Interviewer: How can a small helical binder grip a site where aromatic and aliphatic side chains lie among arginines and lysines? The target is a winged helix-turn-helix transcriptional regulator from unclassified Candidatus Naiadarchaeales.

Target sequence: MKASELLEIIGDKYSAEILRVLHRRELNAIDIIRNTKIPPGVVYRKIHTLKNAGLIEIAGRPLTSANKRIWVFKSTIKASHIYYDGAKLKITIEKISGQKLSFED

Starting 90-residue binder: DDDEEEDYNEVAELIFEVFDLEDEIERRLKSKSRSKRVRIRSIVRAYNIVEDVLLARLIRDPTEEEFEVFRRFMREFRRELRRILREELN

The predicted pose of the binder on its target:
Amino acid sequence: MKASELLEIIGDKYSAEILRVLHRRELNAIDIIRNTKIPPGVVYRKIHTLKNAGLIEIAGRPLTSANKRIWVFKSTIKASHIYYDGAKLKITIEKISGQKLSFED
Amino acid sequence: DDDEEEDYNEVAELIFEVFDLEDEIERRLKSKSRSKRVRIRSIVRAYNIVEDVLLARLIRDPTEEEFEVFRRFMREFRRELRRILREELN
């Protein structure tokens, strides 16, 4: 994945809001919708993008009060550093796991 | 089945599988004619409109029937996306 693609993902206002609510606690998609004013279809598409980029992951499948299992998501990101000097774009991601990833265009 | 009440995450997996197929279609469309891109995107857009309507119904204590309607729709959408990839974008 290119650093510019990661920047577009993190810089998207809806994706940023989803990451912000998941920073505080693990939520299923319905609770994410309720905690944001983002349309449901957009929430599911942003979750898909964030998951494929490794910025969120499935934390579990607890039973709901209706005896249904539903995915609960969590953020994997502890911190990010973005460097741009007009020529080089570099993004470093520190994961909660302690893993560090570096992307440079 | 005795444990049919325990795990219905199948809907979320189906949603994400459909999105993966949409992403693959977009990747292959980059090399296709303008007319093919417009036509195929119009088909996908039509499904997305219905998808959005049905998803909005799922956020307010959906009935089992509402889940089944959505599930059947998404399976049809997945089948159409697979057909497009196999027959038009190979």

Designer: It has to cover greasy surface while accommodating positive charge, here using helices 1 and 2. Every structure and outcome we discuss is computed, not measured. Each step makes substitutions in the reference, the best binder so far.

Interviewer: What does F19W+E22Q+N48K do?

Designer: In helix 1, F19 rests against target Y44, R45 and H48, and E22 pairs with R45, which helix 2's N48 grazes. The predicted loss is large, with no reliable pose. Extra bulk and a more positive surface near the arginine could both contribute.

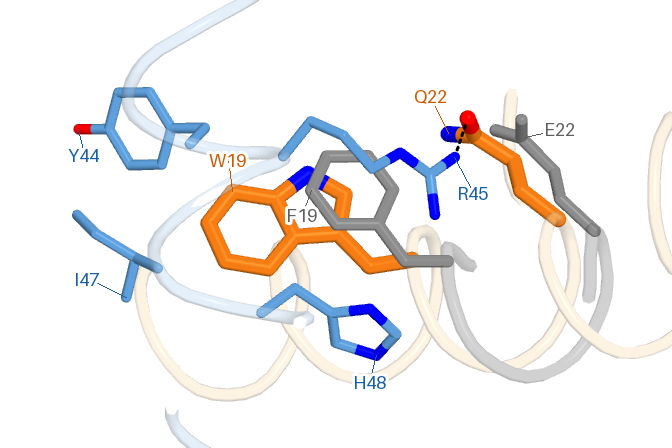
F19W+E22Q by target Y44, R45 and H48, with old side chains gray, new ones orange and target residues blue. Only one of the repeated predictions is pictured each time, with dashes for its possible hydrogen bonds; the text follows the consensus of the predictions, so the two can differ.

Interviewer: And D20S+E51D+L58F?

Designer: D20 hydrogen-bonds to target H48, E51 pairs with R45, and L58 brushes I30. The modelled interaction gets much weaker. No dependable pose emerges, though shortened polar side chains may miss their partners.

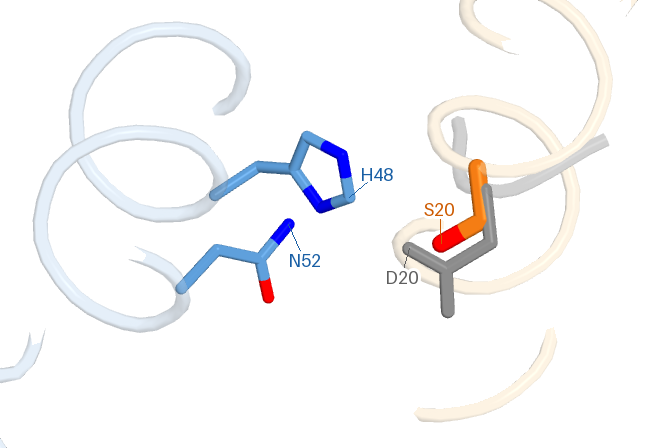
D20S near target H48 and N52.

Interviewer: What about Y8F+D20S?

Designer: Y8, early in helix 1, touches the target's loop at K68, while D20 holds H48. This is far less likely to bind, by the model. F8 reaches K68 and I70, but S20 hardly meets H48, and binder N9 loses its bond to W71's backbone. Those missing hydrogen bonds may explain it.

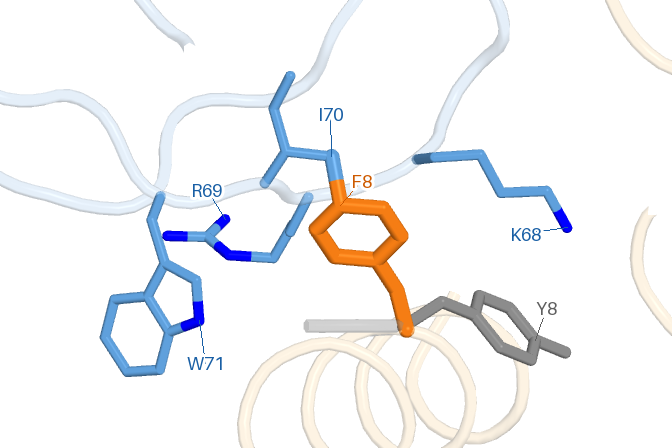
Y8F beside target K68, R69, I70 and W71.

Interviewer: Next is E5D+E6R.

Designer: Neither glutamate contacts the target steadily. The result is a large predicted gain, and the new reference. R6 only skims target K68 and R69, but Y8 gains a backbone hydrogen bond with R69, while E51's salt bridge goes. Perhaps the helix's start sits better against the loop.

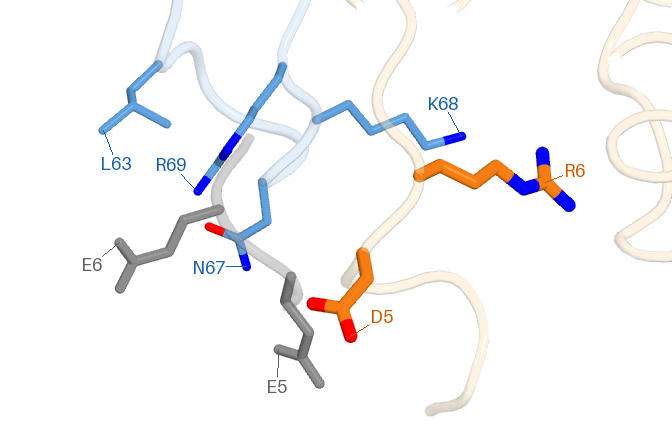
E5D+E6R near target N67, K68 and R69.

Interviewer: How does Y8K+D20H fare?

Designer: Y8 now touches target I30, K68 and I70, besides that backbone bond; D20 still holds H48. Predicted binding drops sharply, leaving no trustworthy pose. Adding lysine and removing an acid plausibly both clash with this basic surface.

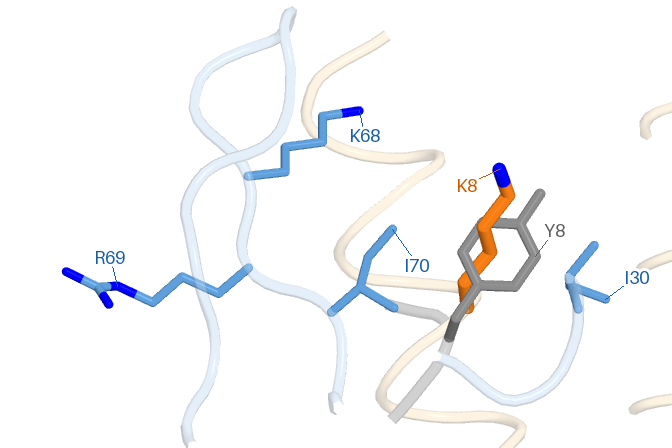
Y8K among target I30, K68, R69 and I70.

Interviewer: And D7E+D23Y?

Designer: In the reference, D7 lies against target R69 and D23 pairs with R45. The modelled interaction gets weaker. Neither replacement finds a steady partner, and Y8's backbone bond disappears. E51's renewed bridge to R45 apparently cannot compensate.

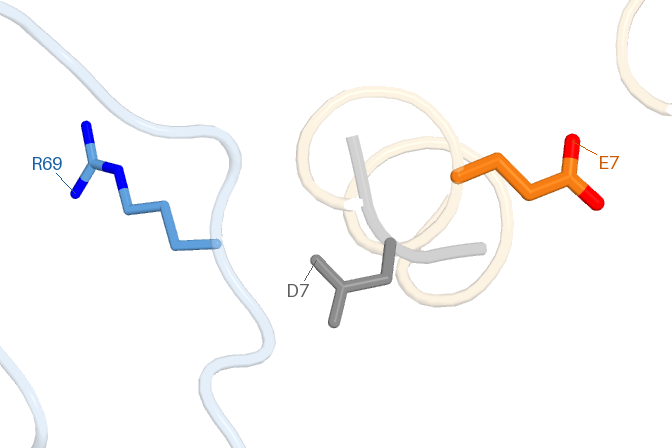
D7E beside target R69.

Interviewer: What happens with Y8N+S42A?

Designer: Y8 has its loop and I30 contacts; S42, in helix 2, has no steady partner. The prediction is essentially unchanged, so the reference stays. The pose shifts, N8 skims target N28 and I30, and D5 reaches R61 and I70, possibly offsetting the lost ring.

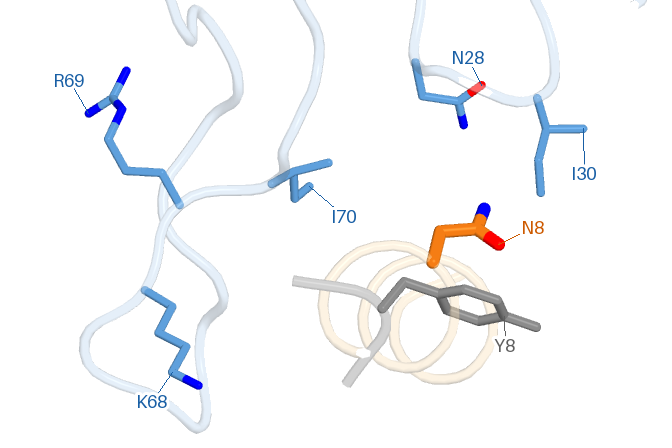
Y8N near target N28, I30 and I70.

Interviewer: Then F16M+F19I+D23E?

Designer: The phenylalanines together cover target Y44, R45, H48 and W71, and D23 bridges to R45. A large predicted loss follows. I19 keeps the same partners, but M16 retains only H48 and E23 loses the bridge. Flexible methionine may fill this aromatic patch poorly.

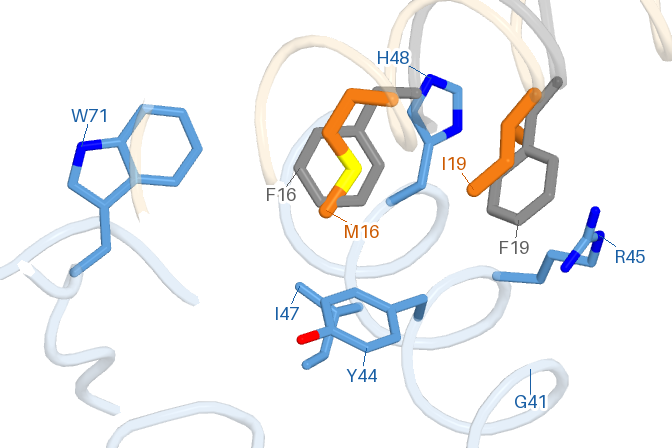
F16M+F19I against target Y44, R45, H48 and W71.

Interviewer: What of N9L+F16V+L55F?

Designer: N9 hydrogen-bonds to the target backbone at R69 and W71, F16 meets Y44, H48 and W71, and helix 2's L55 covers P40 and Y44. By the model, binding becomes far less likely, with no credible pose. Leucine's side chain cannot hydrogen-bond and valine covers less, but the blame cannot be divided.

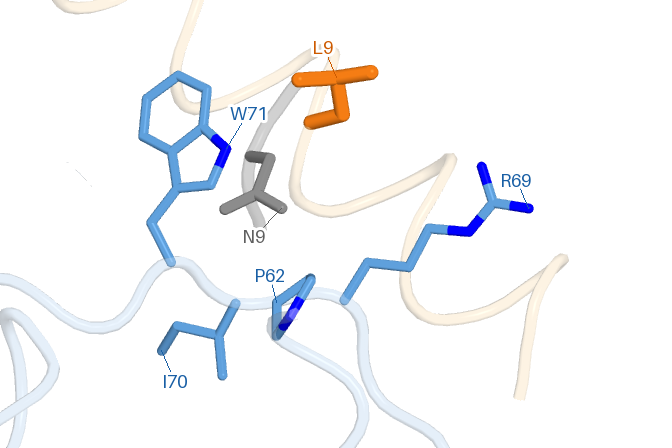
N9L laid onto the earlier pose, by target R69, I70 and W71.

Interviewer: And Y8N+E22Q?

Designer: Y8 sits against the target's loop and I30, while E22 pairs with R45. This is a predicted loss. N8 grazes K68, Q22 has no steady partner, and N9's loop bonds vanish. Since Y8N is tolerated alongside S42A, suspicion falls on neutralizing E22.

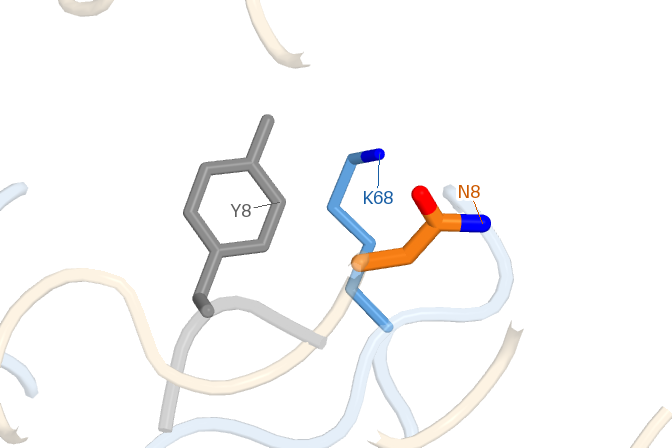
Y8N near target K68, with the old binder laid onto the new pose.

Interviewer: What comes of E13M+I59V?

Designer: E13 leans on target W71; I59, in helix 2, touches I30, I33 and P40. The modelled interaction gets stronger, making this the reference. M13 keeps W71, and V59 keeps I33 and P40. Methionine may suit the indole better than a carboxylate does, though neither substitution is isolated.

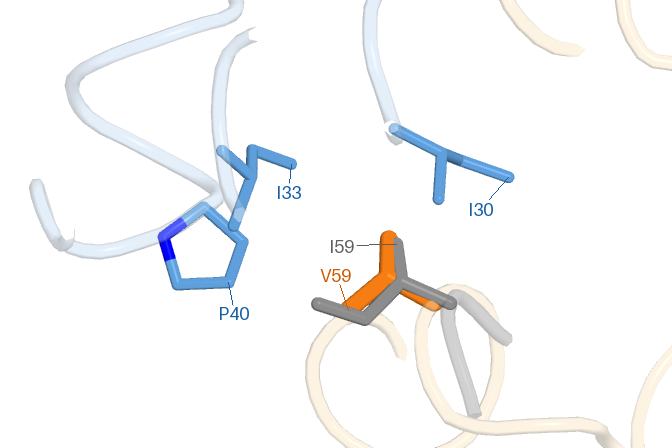
I59V by target I30, I33 and P40.

Interviewer: Now N9S+I15V+F19I?

Designer: N9 bonds to the target's loop, I15 touches Y44, and F19 spans Y44, R45 and H48. The binder is less likely to bind, by the model. S9 bonds to R61 but loses W71's backbone, and I19 leaves Y44, although V15 stays there. The smaller side chains probably fit less snugly.

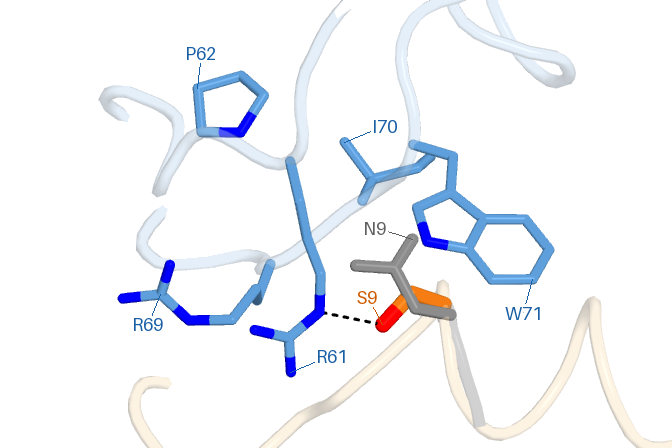
N9S near target R61, R69 and W71.

Interviewer: And Y8F+M13K+D20S?

Designer: Their current partners include target I30 and the loop for Y8, W71 for M13, and H48 for D20. The predicted loss is large. F8 and K13 keep nonpolar contacts, but S20 scarcely reaches H48. Every step containing D20S fares badly, which implicates it, although it never appears alone.

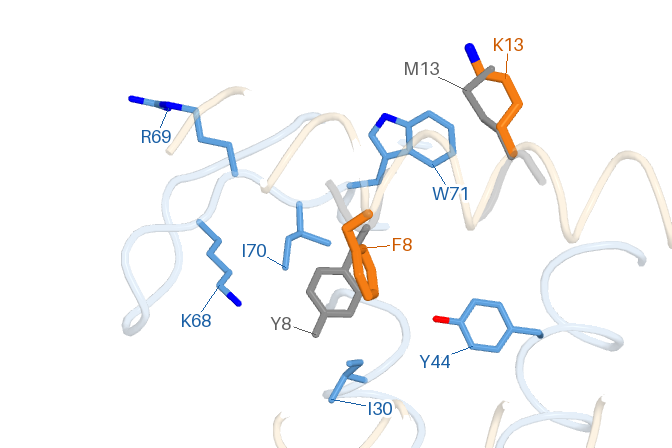
Y8F+M13K near target I30, I70 and W71.

Interviewer: What does N9Q+D23T give?

Designer: N9 holds the target backbone at R69 and W71, and D23 pairs with R45. The modelled interaction weakens greatly. Q9 bonds to R61 and keeps R69 but loses W71's backbone; T23 has no steady contact. Asparagine's exact reach may matter, as may the lost charge.

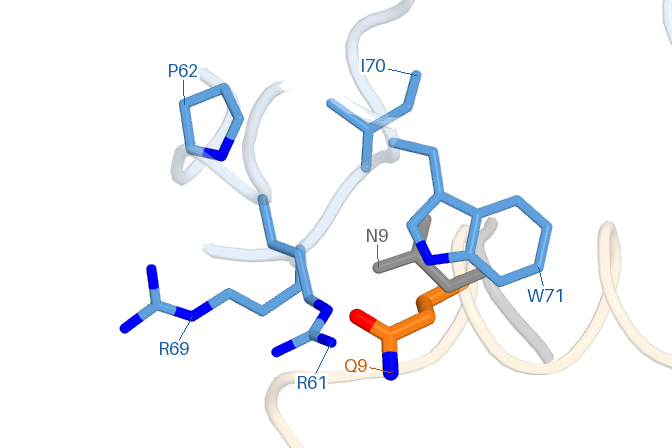
N9Q beside target R61, R69 and W71.

Interviewer: How about Y8W+E22D?

Designer: Y8 touches target I30, K68 and I70, and E22 bridges to R45. The prediction holds about level, and the reference stays. W8 keeps I30, I70 and the backbone bond, while D22 loses the bridge. That bridge seems dispensable here, perhaps because the negative charge remains.

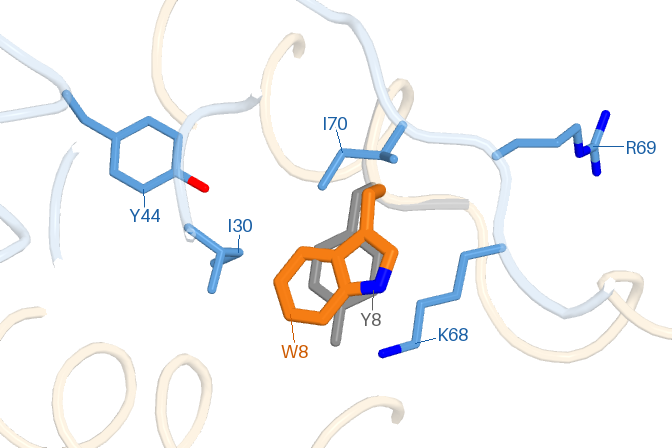
Y8W near target I30, R69 and I70.

Interviewer: And Y8Q+A12V+I15L?

Designer: Along helix 1, Y8 meets target I30 and the loop, A12 meets W71, and I15 meets Y44. This brings a predicted gain and becomes the reference. Q8 keeps I30 and I70, and V12 and L15 keep their partners. The pose shifts, bringing binder V11 onto Y44 and D5 onto I70, while D23's bridge goes. The nonpolar face may be seated better.

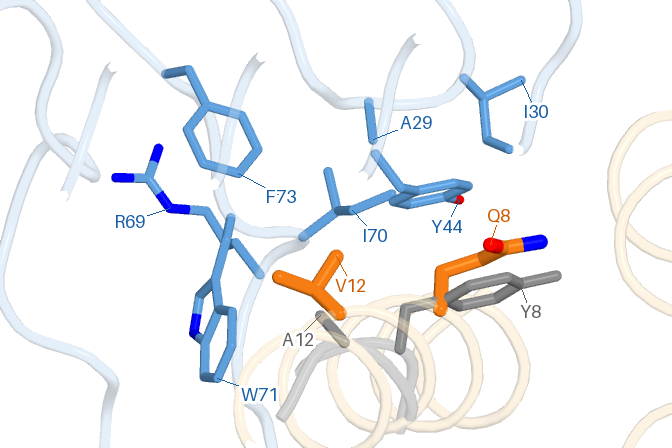
Y8Q+A12V near target I30, Y44, I70 and W71.

Interviewer: What about N9L+F16R?

Designer: N9 bonds to the target backbone at R69 and W71; F16 now nestles among I47, H48, K51 and F73. Predicted binding falls steeply, and no pose is convincing. Likely causes are the lost amide and a positive charge in a largely nonpolar pocket beside a lysine.

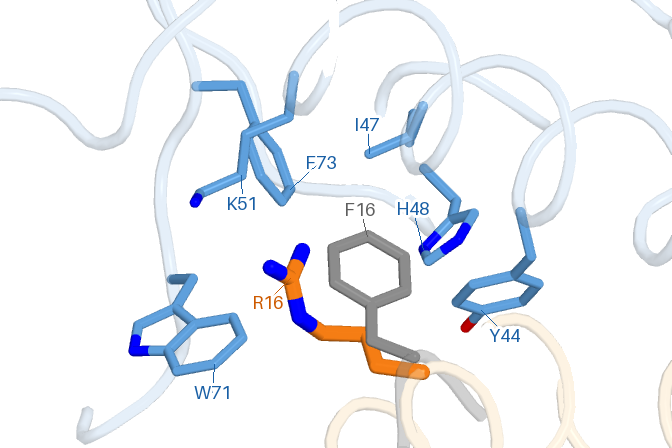
F16R among target I47, H48, K51 and F73.

Interviewer: Which design is best overall?

Designer: The one carrying E5D+E6R, E13M+I59V and Y8Q+A12V+I15L. By the model, it has a confident interface and is far more likely to bind than the start.

Final sequence: DDDEDRDQNEVVMLLFEVFDLEDEIERRLKSKSRSKRVRIRSIVRAYNIVEDVLLARLVRDPTEEEFEVFRRFMREFRRELRRILREELN

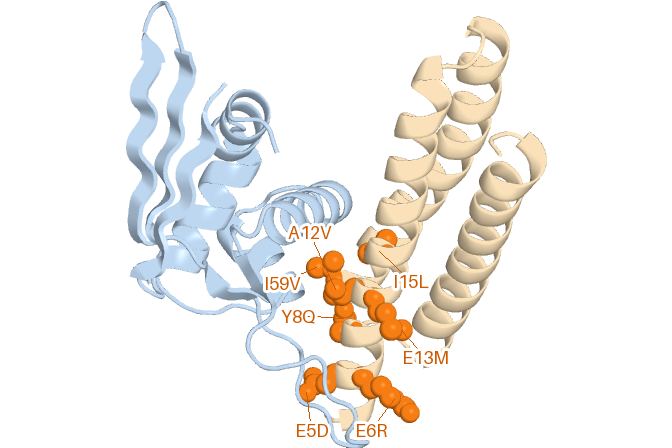
The final complex, with target pale blue, binder pale orange and changed side chains as orange spheres.

Interviewer: So what does this target want?

Designer: The predictions favor a nonpolar face on helix 1: F16 and F19 around target H48, V11 and L15 on Y44, and V12 and M13 on W71. Helix 2 adds aliphatic cover, with L55 on Y44 and V59 on I33 and P40. They also favor asparagine at binder position 9 for the loop backbone, aspartate at 20 for H48, and acids around R45, such as E22 and E51, even though individual bridges come and go. Position 8 needs no ring.

Because substitutions come in groups, single assignments remain inferences. Still, the predictions argue against replacing N9, F16, F19 or D20, and against stripping negative charge from around the target's R45.